The starting design was a 72-residue minibinder that set two helices against loops of prephenate dehydratase from Burkholderiales.

Target sequence: MLDFVTLGPQGSNHQLVTERYLRFHGLQGQGSIDLVEDFEEAAERVLDRRCDFLVQCAVHPATMATVARYREGLYVVDTFISPSRDLAVIRDRRVAQPRGLALMAPTEGYVRPGRWGEVTHMPTVMAVADGLRDGRVSRGLTYAFLADEEPWRFVVDEFIGSVDDAWIVYGRERVSDGSIVAWPRSPAATMYRRLQAAEDRR

Starting sequence: GGGNLSEAEKKRRIKALIDDFIVRVVQIHARVDDQVANSDGADVDAIIAAGQAELDRLYASFQQQVAAVRNS

Folding the sequences together gives this model.
């Protein structure tokens, strides 16, 4: 059995993408996914052999610390591209004058500066969703599915959609000997050959 | 009525309640926005407070109507 660990809670973007990765590799019947509350715990589970692999979004705020703190023993073994869950700017219909925009700091670039007023930072995309559900937030950049679940309460002010992200898989066995490890026949390599051919014809 | 609506009938009635609620909420927001836009600023807090109270009452009524359908 192959045991993967990634960031929770249940329904998180990390869980979704990890499930896609297992499906892509045909591992959905042979792998498990553990969810944790932070990446320090995730890394420790891999190092202690309680899990085999860690999956992390390359742009998550904790990613630099994960790489640096665990550079001895926890190695990048794969990288891939996957879209995330759809994001949207969600407003609570029950609030007469919604104020500002709550968001996780890395998603701030998905909206035009100042479009929804003053930005307040929250620690995760799901924390924004919880703030909307709890009435602590009147407008937030979070998962679009909130408006589908409670359309009488939540409405989409701006649809953002899925974002293609880079994802990192870590394991205990180093795959690089200090040299580049990459796919010679990647889709990007095909693009490079096409562009080279076009330049040579000029 | 009397405790025996089908699940399909409950779903249809709840959808109608949701659709009506959204129409009324949109109208309230439009009115509040217009009132704020036409205000000299002196009454903005009062306008927003009155709109909020109206939304609160509408939402409470909506919740009661949905519960009544679910219990039918």
């Amino acid at each position: 059995m192959l045991d993967f660990v990634t960031l929770g809670p249940q329904g998180s973007n990390h869980q979704l993408v990890t499930e896609r990765y297992l499906r892509f590799h045909g591992l959905q019947g042979q792998g498990s996914i553990d969810l944790v509350e932070d990446f320090e715990e995730a890394a420790e589970r891999v190092l202690d052999r309680r899990c085999d692999f860690l999956v992390q979004c390359a742009v998550h705020p904790a990613t630099m610390a994960t790489v640096a703190r665990y550079r001895e023993g926890l190695y990048v073994v794969d990288t891939f591209i996957s879209p995330s869950r759809d994001l949207a700017v969600i407003r609570d219909r029950r609030v007469a004058q919604p104020r500002g925009l709550a968001l996780m700091a890395p998603t701030e670039g998905y909206v035009r500066p100042g479009r929804w007023g003053e930005v307040t930072h929250m620690p995760t995309v799901m924390a924004v969703a919880d703030g909307l559900r709890d009435g602590r937030v009147s407008r937030g950049l979070t998962y679009a599915f909130l408006a589908d679940e409670e359309p009488w309460r939540f409405v989409v002010d701006e649809f953002i959609g899925s974002v293609d992200d880079a994802w990192i898989v870590y394991g205990r066995e180093r795959v690089s000997d200090g040299s580049i490890v990459a796919w010679p026949r990647s889709p990007a390599a095909t693009m490079y050959r096409r562009l080279q051919a076009a330049e040579d014809r000029r | 009525g009397g405790g025996n609506l089908s699940e399909a009938e409950k779903k249809r009635r709840i959808k109608a309640l949701i659709d009506d609620f959204i129409v009324r909420v949109v109208q309230i927001h439009a009115r509040v926005d217009d009132q704020v836009a036409n205000s000299d600023g002196a009454d903005v807090d009062a306008i927003i407070a009155a709109g909020q109270a109206e939304l609160d009452r509408l939402y409470a009524s909506f919740q009661q109507q949905v519960a009544a359908v679910r219990n039918s």

On the binder's first helix, Ile18, Phe21 and Ile22 gathered around target Trp152, while Ile22, Val25 and His29 met target Arg93. On the second helix, Ile48, Gln52, Leu55 and Tyr59 lined the target loop from Arg94 to Gln97, and Phe62 reached Trp152. All structures and changes in binding described here were computed, not measured.

## Design 1: His29Tyr + Tyr59Gln

Binder His29 hydrogen-bonded to the backbone of target Arg93 and rested on Ala96, while binder Tyr59 lay against target Arg94. Predicted affinity fell sharply with His29Tyr + Tyr59Gln. The variant could not be placed reliably on the target. Tyrosine may have been too large near the loop backbone, or glutamine a poor substitute for a ring.

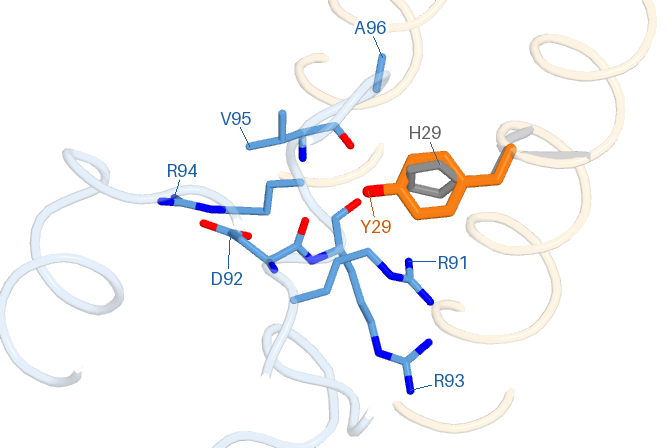
His29Tyr overlaid on the earlier pose, with the old side chain gray, the new one orange and target residues Arg91 to Ala96 blue. Only one of the repeated predictions is pictured each time, with dashes for its possible hydrogen bonds; the discussion ignores those that don't recur across predictions.

## Design 2: Gln52Phe + Tyr59Trp

Binder Gln52 hydrogen-bonded to the backbone of target Arg94 and Ala96, and Tyr59 also touched that arginine. The calculation strongly disfavored Gln52Phe + Tyr59Trp relative to the start, and gave no dependable pose. Phenylalanine cannot make the amide's hydrogen bonds, a plausible cost, although the larger tryptophan could also have contributed.

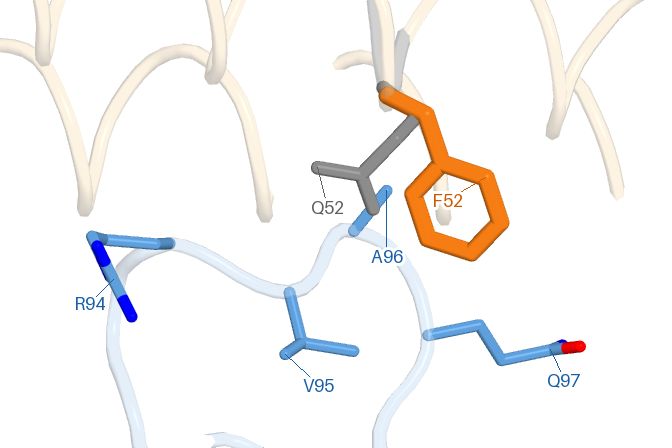
Gln52Phe superimposed on the earlier pose, beside target Arg94 to Gln97.

## Design 3: Phe21Val + Tyr59Gln

This pair removed two binder rings, Phe21 from target Trp152 and Tyr59 from target Arg94. It was predicted to weaken binding greatly, and the binder's placement became uncertain. Both target side chains offer flat faces, which the replacements probably covered less well.

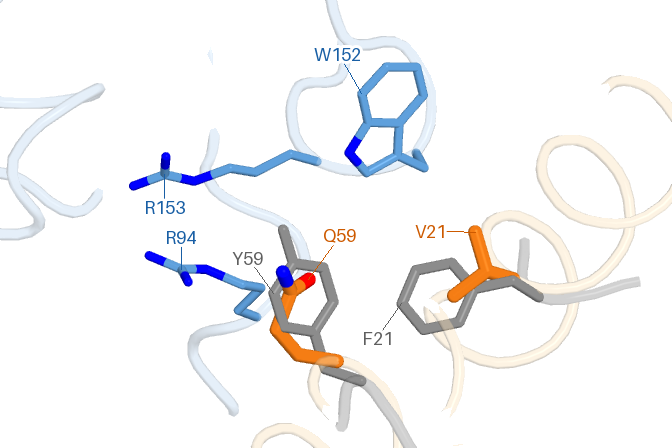
Phe21Val + Tyr59Gln overlaid on the earlier pose, with target Arg94, Trp152 and Arg153.

## Design 4: Ile22Phe + His29Phe

Phenylalanine replaced binder Ile22, which touched target Arg93 and Trp152, and binder His29, which contacted Arg93 and Ala96. Predicted affinity dropped far below that of the start. No trustworthy pose emerged, so crowding by either new ring is only a possible explanation.

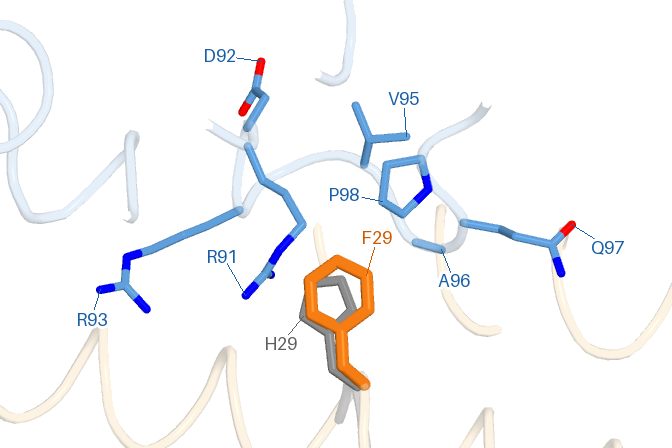
His29Phe placed on the earlier pose, near target Arg93, Val95 and Ala96.

## Design 5: Arg13Gln + Tyr59His

Binder Arg13 had no lasting contact with the target, whereas Tyr59 leaned on target Arg94. Arg13Gln + Tyr59His was predicted to be severely damaging and left the binding mode unresolved. Suspicion falls on the smaller ring at position 59, though that mutation was not tested alone.

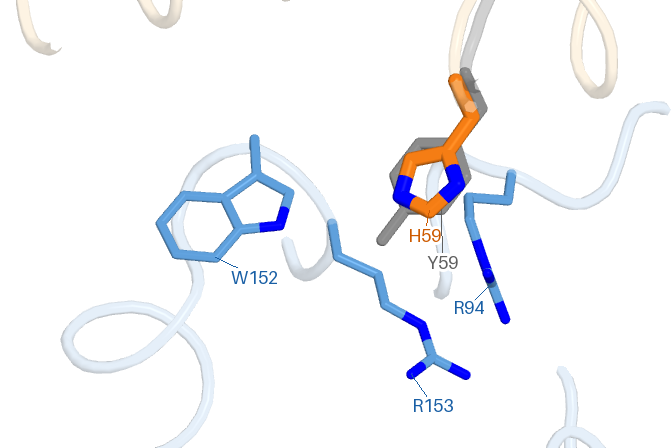
Tyr59His with target Arg94, Trp152 and Arg153.

## Design 6: Val26Asp + Gln27Ala

Binder Val26 only grazed target Arg93, and Gln27 made no consistent contact. Val26Asp + Gln27Ala was predicted to strengthen binding and became the current lead. Asp26 formed a salt bridge with Arg93, while Ala27 stayed off the interface. The charge pair is the likelier cause, although alanine may also have helped by steadying the helix.

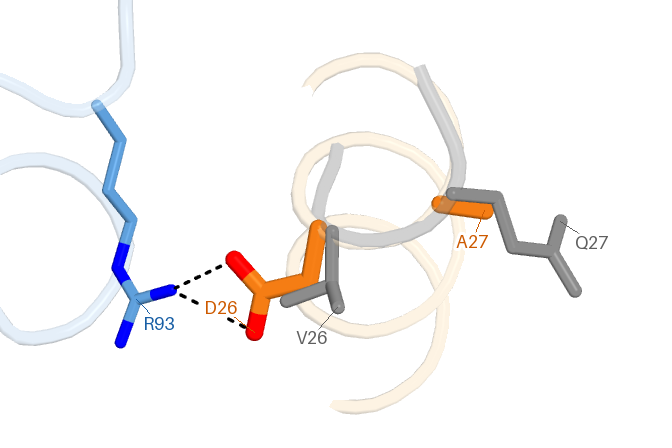
Val26Asp + Gln27Ala with target Arg93.

## Design 7: Ile18Glu

In the current lead, Ile18 rested against target Trp152. Predicted affinity rose with Ile18Glu, and the mutation was carried forward. Glu18 still lay against Trp152 and gained no new partner, so the contacts do not explain the improvement. Glutamate can offer its methylene groups to a ring while leaving its charge in water, which may have suited this position.

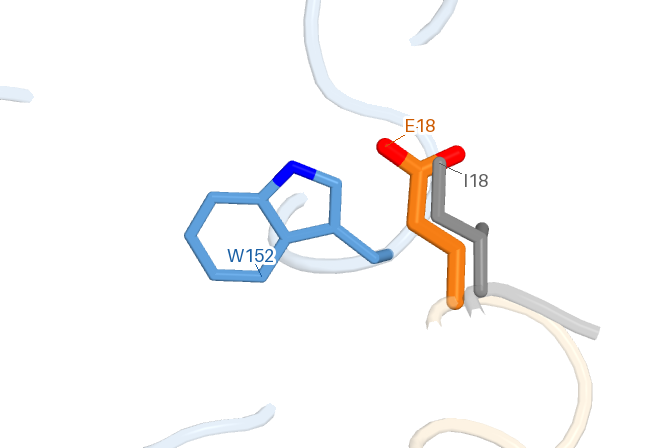
Ile18Glu beside target Trp152.

## Design 8: His29Val

This mutation shortened the binder residue that bonded to the backbone of target Arg93 and touched Ala96. The calculation disfavored it, and the current lead kept histidine. Val29 lost the hydrogen bond and scarcely reached Ala96, suggesting that it was too short to replace either interaction.

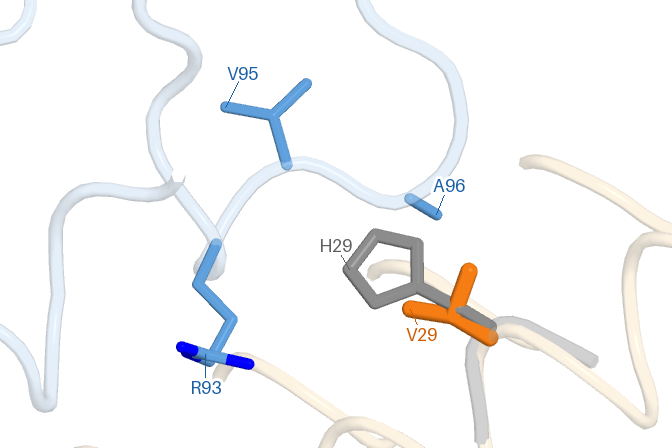
His29Val with target Arg93, Val95 and Ala96.

## Design 9: His29Met + Leu55Ile

Binder His29 and Leu55 both contacted target Ala96, with the histidine also bonding to the Arg93 backbone. His29Met + Leu55Ile was predicted to be advantageous, and both mutations joined the current lead. Met29 gave up the hydrogen bond but, unlike valine, stayed against Ala96. Ile55 touched target Arg94 as well as Ala96. Better nonpolar packing may have outweighed the lost bond, but the two contributions cannot be separated.

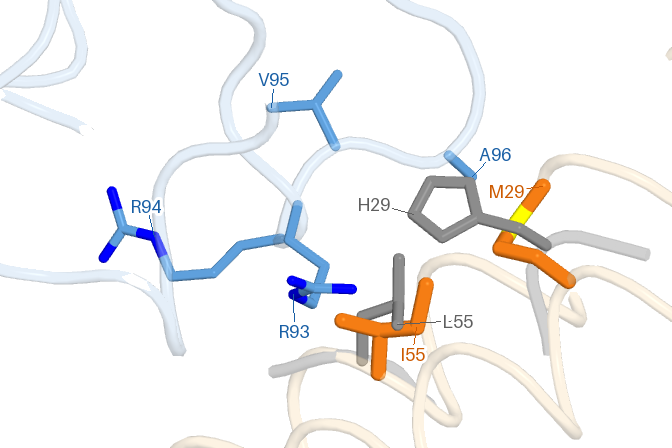
His29Met + Leu55Ile along target Arg93 to Ala96.

## Design 10: Phe21Lys + Gln52Tyr

Binder Phe21 sat against target Trp152, and binder Gln52 held the backbone of target Arg94 and Ala96. With Phe21Lys + Gln52Tyr, predicted affinity fell far below that of the current lead. The complex could not be modelled with confidence. Lysine lacks an aromatic face, and tyrosine probably could not reproduce the amide's bonding geometry.

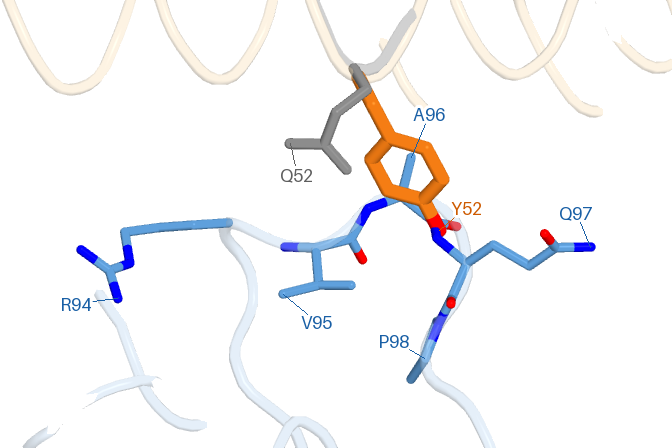
Gln52Tyr overlaid on the earlier pose, with target Arg94 to Pro98.

## Design 11: Gln52Ile + Ile55Val

Both binder residues engaged target Arg94 and Ala96, Gln52 through backbone hydrogen bonds and Ile55 through packing. Gln52Ile + Ile55Val was heavily disfavored by the calculation, which found no reliable arrangement. Losing the amide while shortening its neighbor may have loosened two holds on the same loop.

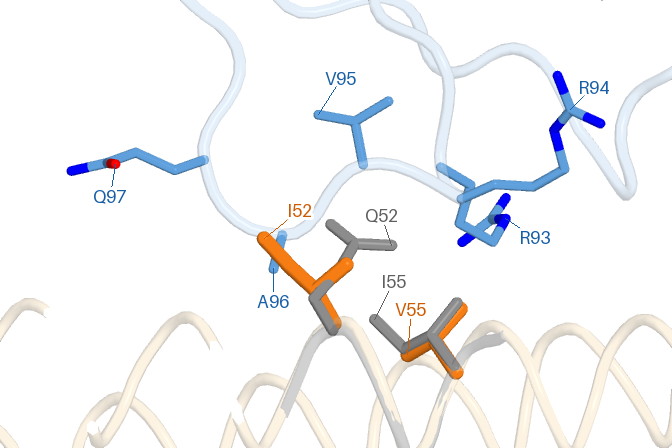
Gln52Ile + Ile55Val superimposed on the earlier pose, along target Arg93 to Gln97.

## Design 12: Val25Glu + Ile48Gln

Binder Val25 lay against target Arg93, and binder Ile48 against target Gln97. Val25Glu + Ile48Gln was predicted to weaken binding greatly. Yet Glu25 formed salt bridges with target Arg91 and Arg93, Gln48 hydrogen-bonded to Gln97, and both retained their packing partners. Binder Ile22 and Gln52 also gained contact with target Pro151 and Val95, respectively. These contacts do not account for the loss. One possibility is that stripping water from the new polar groups cost more than their bonds returned.

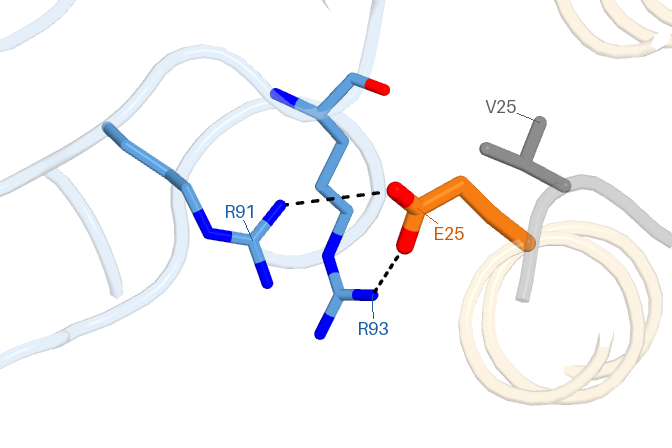
Val25Glu with target Arg91 and Arg93.

## Design 13: Asp26Gly

Asp26Gly removed the binder side chain that formed a salt bridge with target Arg93. Predicted affinity fell steeply, and no pose was convincing. This single mutation supports a role for the charge pair, although glycine may also have destabilized the helix.

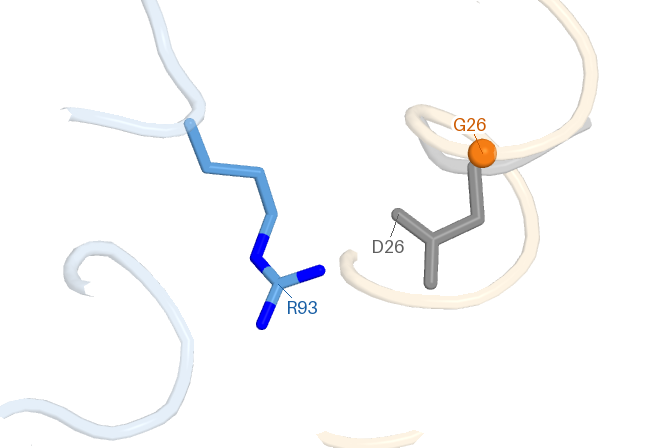
Asp26Gly beside target Arg93.

## Design 14: Phe21Met + Gln52Met

Methionine replaced binder Phe21 at target Trp152 and binder Gln52 at the backbone of target Arg94 and Ala96. The pair was predicted to be highly damaging, with the binder's position left in doubt. Although flexible, methionine supplies neither a ring nor an amide, and either absence could have mattered.

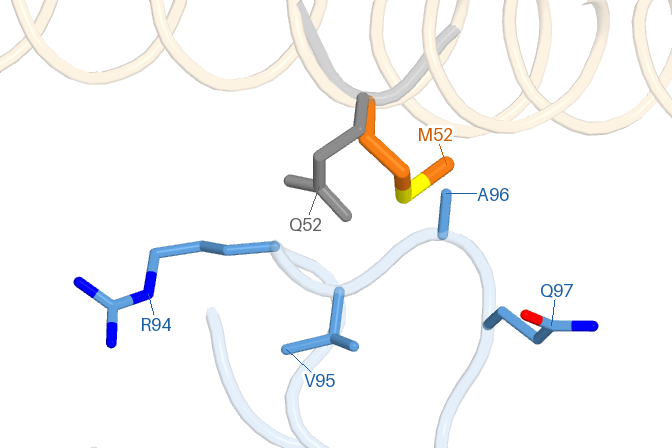
Gln52Met placed on the earlier pose, near target Arg94 to Gln97.

## Design 15: Glu18Trp + Asp26Ala

Binder Glu18 touched target Trp152, and binder Asp26 paired with target Arg93. The calculation strongly disfavored Glu18Trp + Asp26Ala against the current lead and produced no credible pose. Alanine suits a helix but cannot form a salt bridge, so the result fits a need for the charge. The bulky tryptophan could also have been responsible.

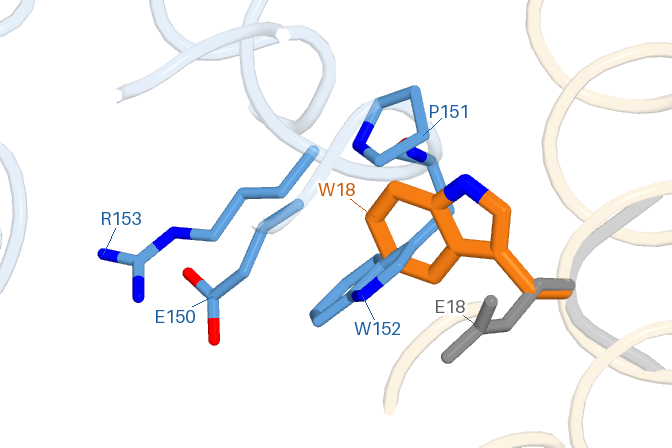
Glu18Trp overlaid on the earlier pose, with target Glu150 to Arg153.

## The resulting design and the target's preferences

Design 9 was the best overall, with predicted affinity far above that of the start. It carried Ile18Glu + Val26Asp + Gln27Ala + His29Met + Leu55Ile.

Final sequence: GGGNLSEAEKKRRIKALEDDFIVRVDAIMARVDDQVANSDGADVDAIIAAGQAEIDRLYASFQQQVAAVRNS

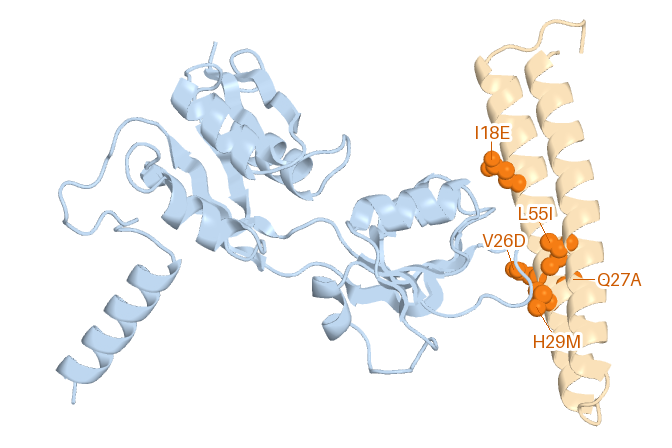
The whole final complex, with the target pale blue, the binder pale orange and side chains that differ from the start as orange spheres.

This interface was modelled with confidence. In it, binder Tyr59 also hydrogen-bonded to target Arg94 and reached Trp152.

Around target Trp152, the predictions favored a binder with Phe21, Ile22 and Phe62, and glutamate over isoleucine at position 18. At target Arg93, they favored an acidic residue at 26 beside nonpolar Val25. Along target Arg94 to Gln97, the preferred design combined the backbone-bonding amide of Gln52 and the ring of Tyr59 with nonpolar packing from Met29, Ile48 and Ile55.

The predictions argued against removing the aspartate at 26, shortening position 29 to valine, or making 25 and 48 polar together, even though that added contacts. Every design that replaced Phe21, Ile22, Gln52 or Tyr59 was also strongly disfavored. Those mutations always came in pairs, so their individual costs remain uncertain, but the predictions favored keeping all four residues.